User: The target is an ANTAR domain-containing protein from Gammaproteobacteria.

Target sequence: MSHINDQSVKQMVELRDIAEAQKELATAIGDMAYLSQGLTEQQALAWATALSCMGKRAATLAHDLLDECIDPAGAELEGGRDAD

Starting minibinder: MKIEIEVDGKKYILNEIARTEKGDEIYYVFFSKKQKVILVIFQDKKENKIVAEFFDFSDPKKFLSPSFEKIKALDFDKIKEIKFDDNVFIKKL

Backbone model:
Amino acid sequence: MSHINDQSVKQMVELRDIAEAQKELATAIGDMAYLSQGLTEQQALAWATALSCMGKRAATLAHDLLDECIDPAGAELEGGRDAD
Amino acid sequence: MKIEIEVDGKKYILNEIARTEKGDEIYYVFFSKKQKVILVIFQDKKENKIVAEFFDFSDPKKFLSPSFEKIKALDFDKIKEIKFDDNVFIKKL
């Protein structure tokens, strides 16, 4: 891992922040169930929207990080670089 | 992006953790682990509308899902401050 760059670190931090937000949402839902409280329809839609937005961003971040790790050499086989 | 939202006289500082754009719709998710709040901003560029959904999960007994709407709103990315109809303000930091 001697070649981890700043962009990859930033992407991993973003993933961590998303995971922490999702954990707080799950904890809040569990706390509501323990207190015999439910979500209103409006709350459920807002929760679903937040989860969908976070999930889409997380999938993009994970996909980009995996592409970098799985085939970095294959990405360099393209020979169309500018020759000066 | 880092923002401050004031709701009923209490100020919260949140960081953007996710953003999704689909056509004329943009969704932002802001989070503060310390203050235990999430803010979802929905911008509809076609309707010139911004909706804010604020979730305070610090006290589950008081979960409120207030929706704050601003019509004829400027682009959320380009403005420094937004005042909704009630005592709700967002300021970019």

All structures and binding outcomes here are computed predictions, not measurements. What does the binder edit K33V do?

Advisor: Predicted binding is essentially unchanged, so the starting design remains the running best. Binder loop residue K33 forms a salt bridge with target E20, which valine cannot do. The bridge may be dispensable, though the mutant's placement is too uncertain to tell.

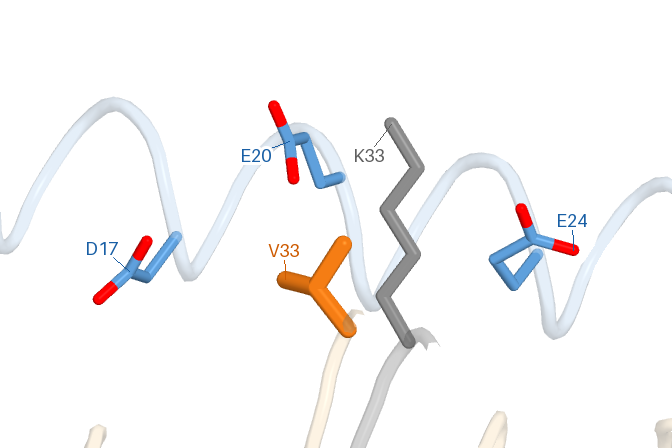
K33V near target D17, E20 and E24, with the old side chain gray, the new one orange and target residues blue. Only one of the repeated predictions is pictured each time, with dashes for its possible hydrogen bonds; the text goes by what most predictions agree on, which may be fewer bonds.

User: What about A18Y with V29M?

Advisor: The pair is predicted to impair binding and is dropped. Binder A18 on strand 2 and V29 on strand 3 both rest against target C53 and M54. The mutant has no reliable pose, but larger side chains may crowd this patch.

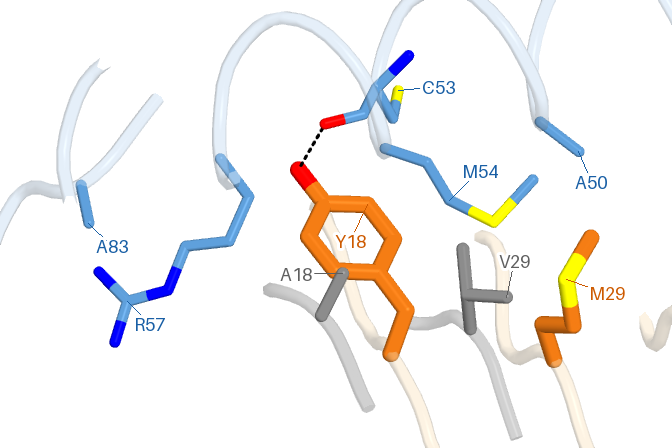
A18Y and V29M near target A50, C53, M54 and R57.

User: And A18L, K33H and F57R together?

Advisor: Predicted binding is reduced, and none is kept. These edits enlarge A18 beside target C53, replace the lysine paired with target E20, and put a charge where the loop's F57 meets target E24 and A28. With no dependable structure, the cause stays open.

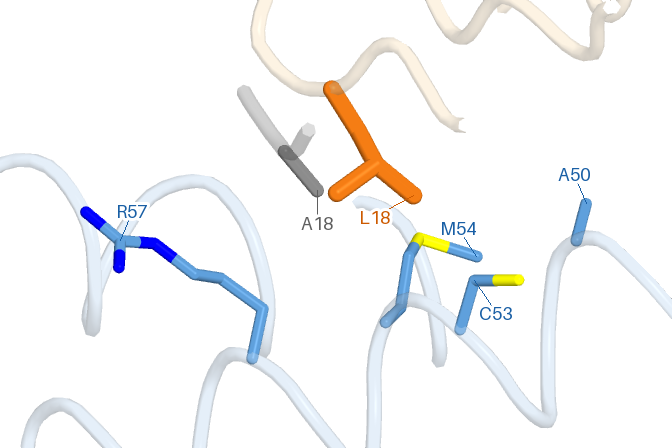
A18L near target A50, C53, M54 and R57.

User: What does E53Y do?

Advisor: It improves predicted binding and becomes the running best. On strand 5, glutamate touches target A46, while tyrosine reaches Q42 too. An uncharged ring plausibly covers this neutral helical surface better. Binder I17 also gains target I18, while binder V40 loses target A50.

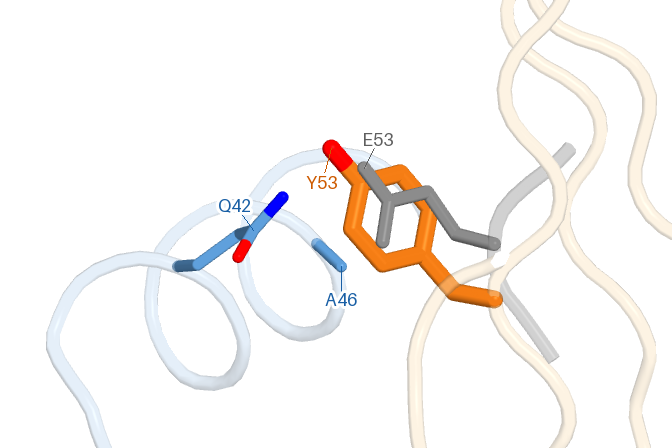
E53Y beside target Q42 and A46.

User: How does a mutant with T20W, V29W and F55E fare?

Advisor: Predicted binding is greatly reduced, so it is discarded. In the running best, strand residues T20 and V29 meet target C53, V29 also covers target A50 and M54, and F55 lies against target W47. The mutant cannot be placed reliably; crowding by the tryptophans and a charge against a nonpolar ring are both possible causes.

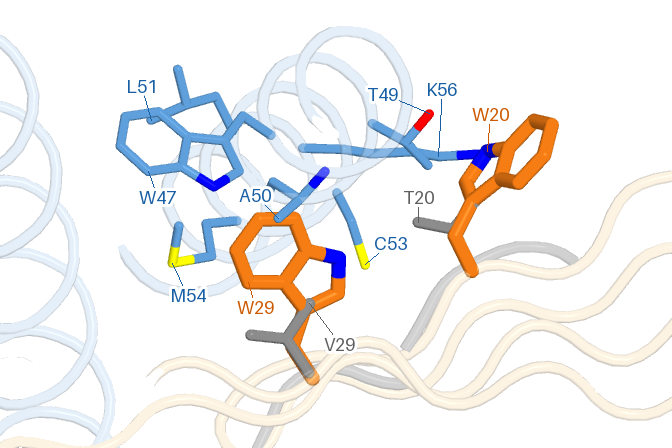
V29W and T20W laid onto the earlier pose, near target T49, A50, C53 and M54.

User: What about F55L with L64I?

Advisor: Predicted binding is improved, and both carry forward. On strand 5, L55 keeps target W47 and adds A28, so leucine seems to suit this nonpolar spot. In the loop, L64 touches target Q37 and L39 and hydrogen-bonds through its backbone to Q43, whereas I64 has no lasting contact. Binder Y53 trades target Q42 for Q43 and W47. Neither edit can be credited alone.

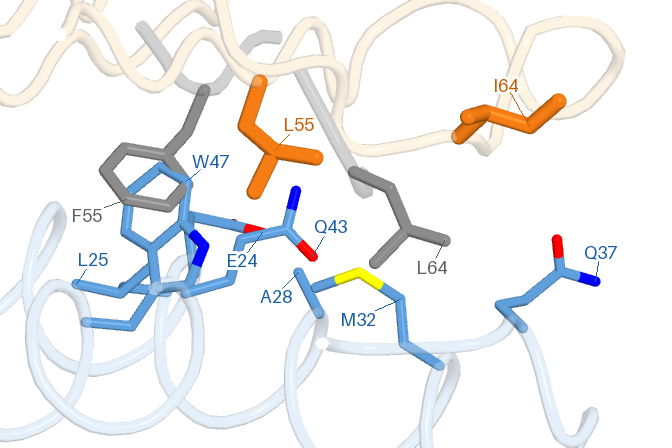
F55L and L64I near target A28, Q37, Q43 and W47.

User: And I17Q with F57L?

Advisor: This mutant is predicted to impair binding and is set aside. On strand 2, I17 nestles against target I18 and M54, while glutamine only grazes target E14, I18 and R57. Binder L57 keeps target E24 and adds L25. Lost hydrophobic contact at position 17 is a plausible cause, though it is not isolated.

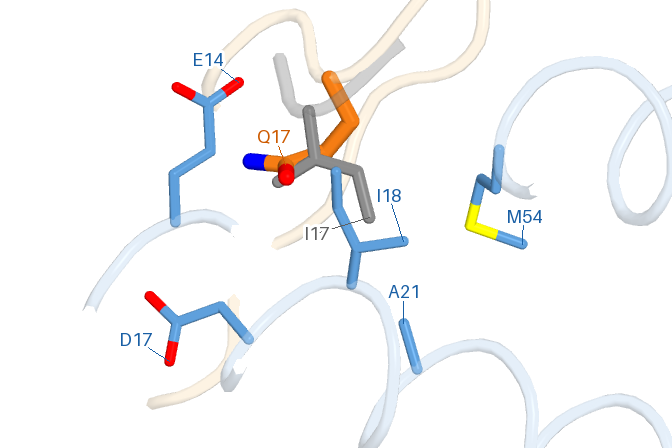
I17Q near target E14, I18 and M54.

User: What happens with S67P?

Advisor: Predicted binding improves, giving a new running best. The loop serine only brushes target Q43, while proline sits against it. Binder Y53 gains a hydrogen bond to target Q42, and binder I64 picks up target M32 and W47 as F63 lets go of M32. Proline's rigidity may hold the loop in a useful shape.

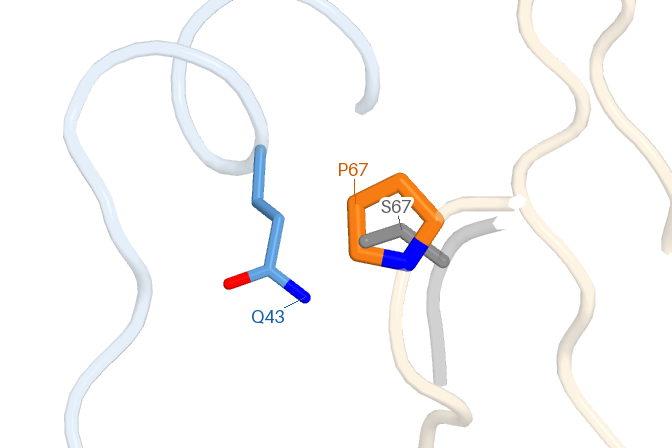
S67P beside target Q43.

User: And I64K?

Advisor: It reduces predicted binding, so I64 stays. Isoleucine touches target M32 and W47, whereas lysine meets Q37 instead. A charged side chain probably substitutes poorly on that hydrophobic patch.

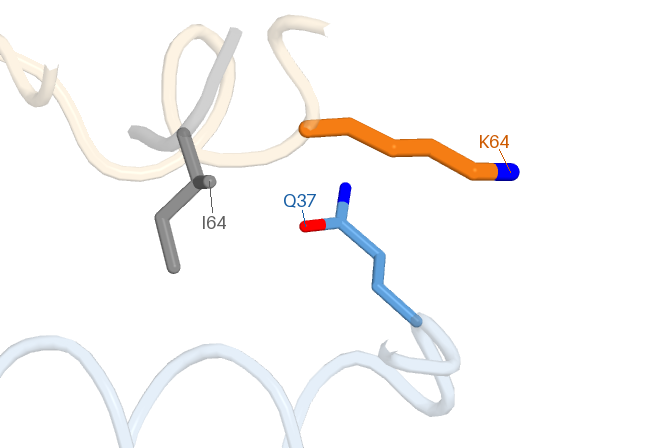
I64K near target Q37, with the old binder laid onto the new pose.

User: What does F54L do?

Advisor: Predicted binding is about the same, and F54 stays. Either side chain at this strand 5 position only skims target W47, which may explain the indifference.

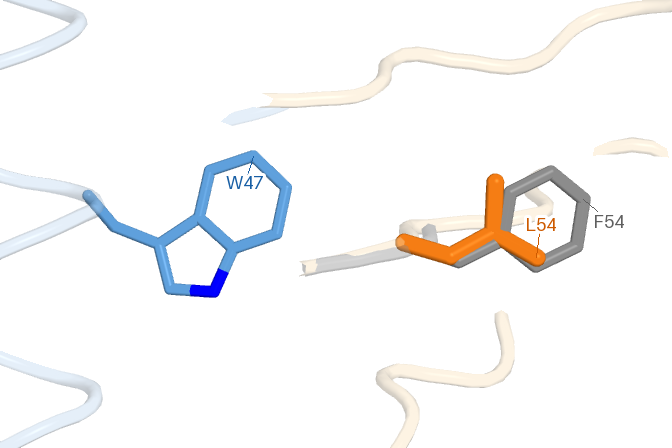
F54L near target W47.

User: How about F31V?

Advisor: Predicted binding is sharply reduced, and the edit is dropped. From strand 3, F31 spans target D17, E20 and A21, while valine reaches only A21. The broad ring seems to cover a stretch of helix that a short side chain cannot.

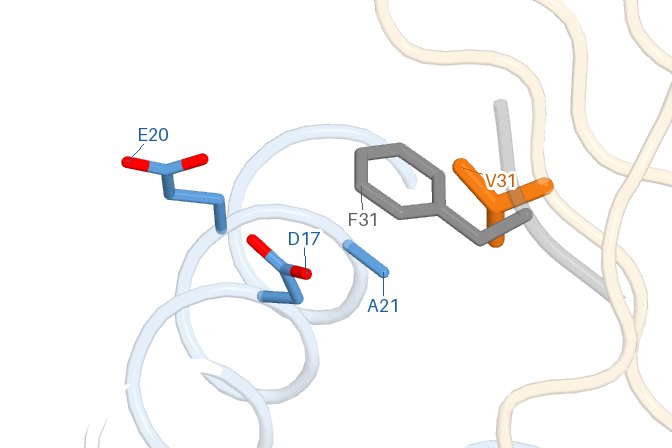
F31V facing target D17, E20 and A21.

User: And V40Y?

Advisor: It is predicted to improve binding and joins the running best. On strand 4, valine touches only target W47, while tyrosine lies across A46, W47, T49 and A50, probably filling space left open along that helix. Binder I38 also gains target W47.

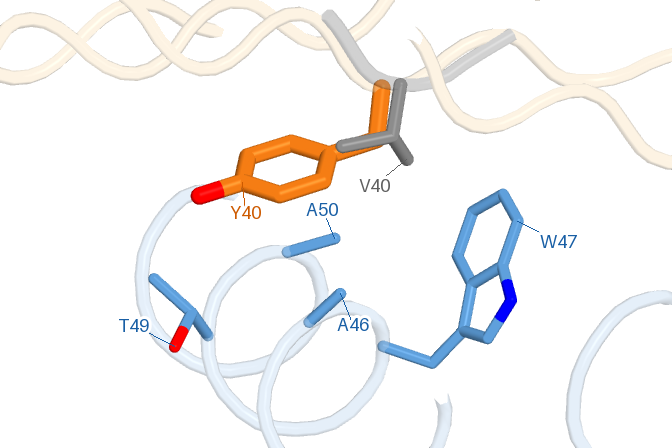
V40Y facing target A46, W47, T49 and A50.

User: What about A18E, T20W and K33A?

Advisor: Together they greatly reduce predicted binding, and none is retained. Beforehand, binder A18 sits against target C53, M54 and R57, T20 touches target K56, and K33 pairs with target E20. The mutant's pose is uncertain. Added bulk on strand 2 may outweigh any attraction between glutamate and target R57, and the lost salt bridge could contribute.

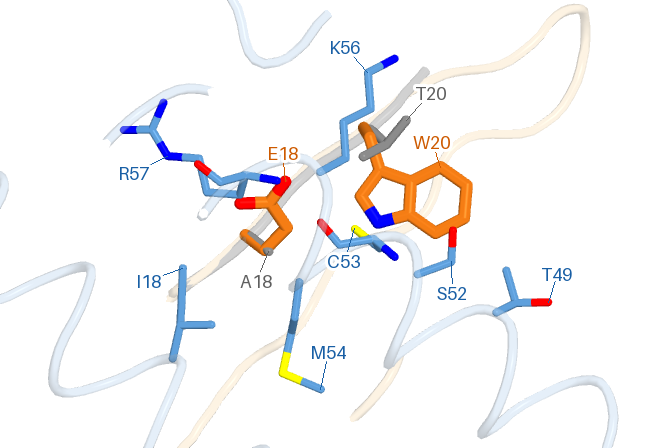
A18E and T20W laid onto the earlier pose, near target C53, M54, K56 and R57.

User: What does V51T do?

Advisor: It leaves predicted binding essentially unchanged, so V51 remains. Neither residue makes a persistent target contact from this strand 5 site, so the hydroxyl presumably has little to act on.

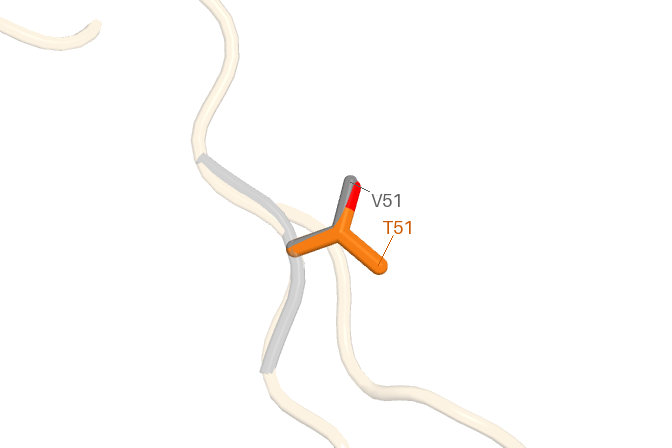
V51T, with no target residue close enough to draw.

User: And K33Y?

Advisor: It is predicted to impair binding severely, so K33 stays. The salt bridge to target E20 disappears, and tyrosine instead hydrogen-bonds to target E14 and contacts D17, I18 and M54. The binder shifts, taking its I17 off target I18 and M54. Since valine is tolerated here in the starting design, the shift is a likelier cause than the lost charge alone.

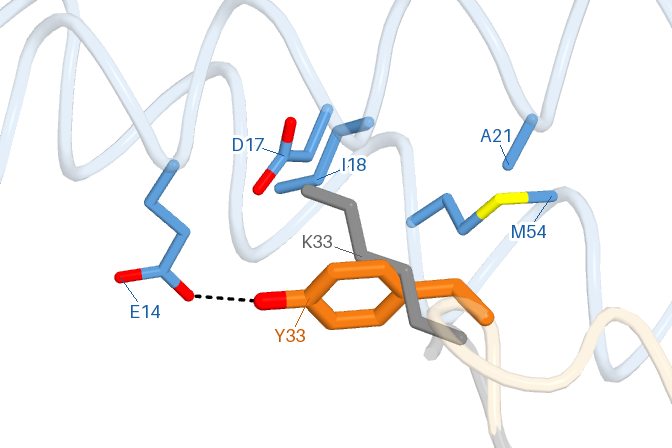
K33Y near target E14, D17, I18 and M54, with the old binder laid onto the new pose.

User: How do Y27K, F54W and F57H fare together?

Advisor: Predicted binding is improved, and all three carry forward. In the loop, F57 contacts target E24, L25 and A28. Histidine lies against target E24, T27 and A28 and hydrogen-bonds to E24 and D31, so a polar ring may suit this acidic patch. On strand 3, K27 keeps target T49 but loses C53, and binder W54 still only grazes target W47. Histidine offers the clearest explanation, but no mutant isolates it.

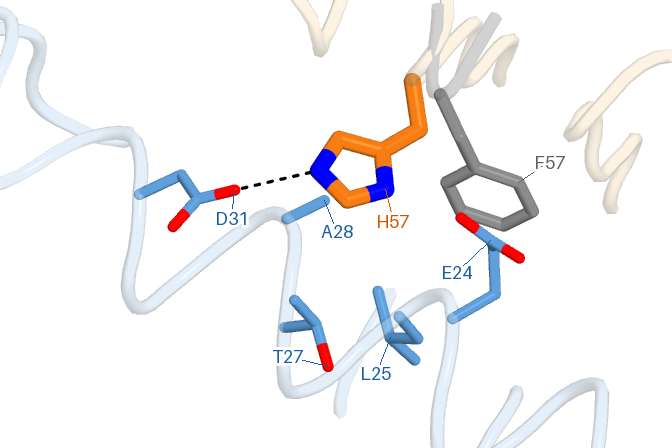
F57H near target E24, T27, A28 and D31.

User: What about P67L?

Advisor: Predicted binding is reduced, and proline is retained. P67 now only brushes target Q42, and leucine finds no stable partner. Binder Y53 loses its contact and hydrogen bond with target Q42, suggesting that proline matters mainly by shaping the loop.

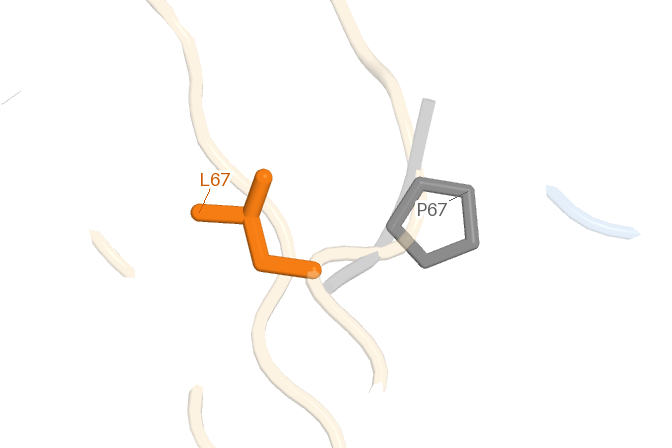
P67L with the old binder laid onto the new pose and no target residue close enough to draw.

User: And T20L, Y40V and Y53L?

Advisor: This mutant greatly reduces predicted binding and is rejected. Binder L20 meets target C53 and K56 more closely than threonine does. However, V40 gives up target W47 and A50, and L53 keeps only target A46, losing W47 and the Q42 hydrogen bond. Removing both tyrosines probably dominates, since each improves predicted binding when introduced alone.

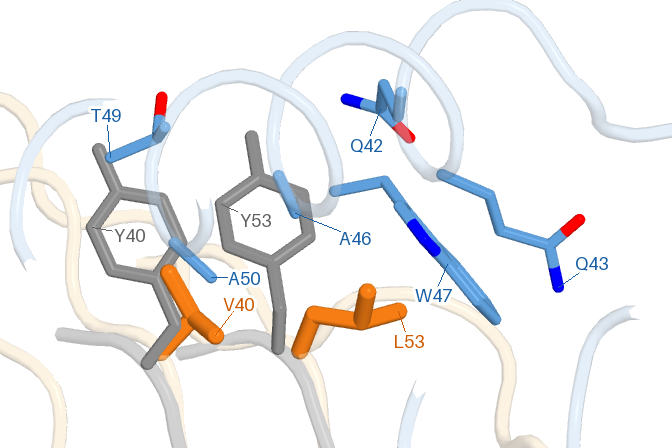
Y40V and Y53L near target Q42, A46, W47 and A50.

User: Which design is best overall?

Advisor: It carries Y27K, V40Y, E53Y, F54W, F55L, F57H, L64I and S67P. Its predicted binding is greatly improved over the start, and its interface is modelled with confidence.

Final sequence: MKIEIEVDGKKYILNEIARTEKGDEIKYVFFSKKQKVILYIFQDKKENKIVAYWLDHSDPKKFISPPFEKIKALDFDKIKEIKFDDNVFIKKL

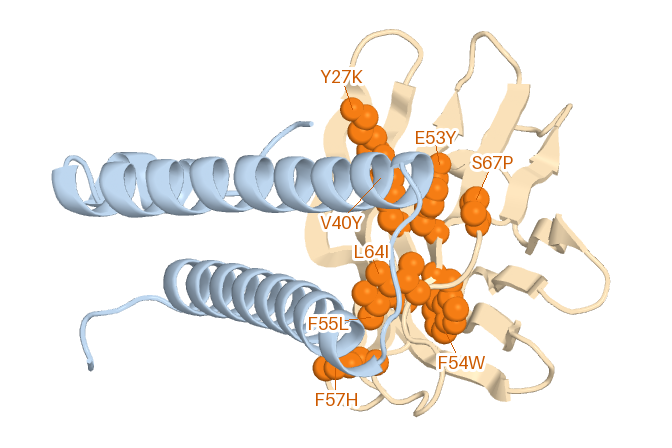
The whole final complex, with the target pale blue, the binder pale orange and side chains that differ from the start as orange spheres.

User: What does this target want from a binder?

Advisor: The predictions favor a largely nonpolar sheet laid across the target's helices. Aromatic rings have the clearest support: binder F31 over target E20 and A21, and Y40 and Y53 around target A46 and W47, with Y53 hydrogen-bonding to Q42. Aliphatic binder residues I38, L55 and I64 also surround target W47, while I17 covers target I18 and M54. In the binder's loops, the predictions favor proline at 67 and, less certainly, histidine at 57 facing target E24 and D31.

They argue against shrinking the binder's F31, Y40 or Y53, and against lysine at 64 or tyrosine at 33. On the evidence of combined edits only, they also favor keeping A18 and V29 small beside target C53 and M54, and keeping binder positions 17 and 55 nonpolar.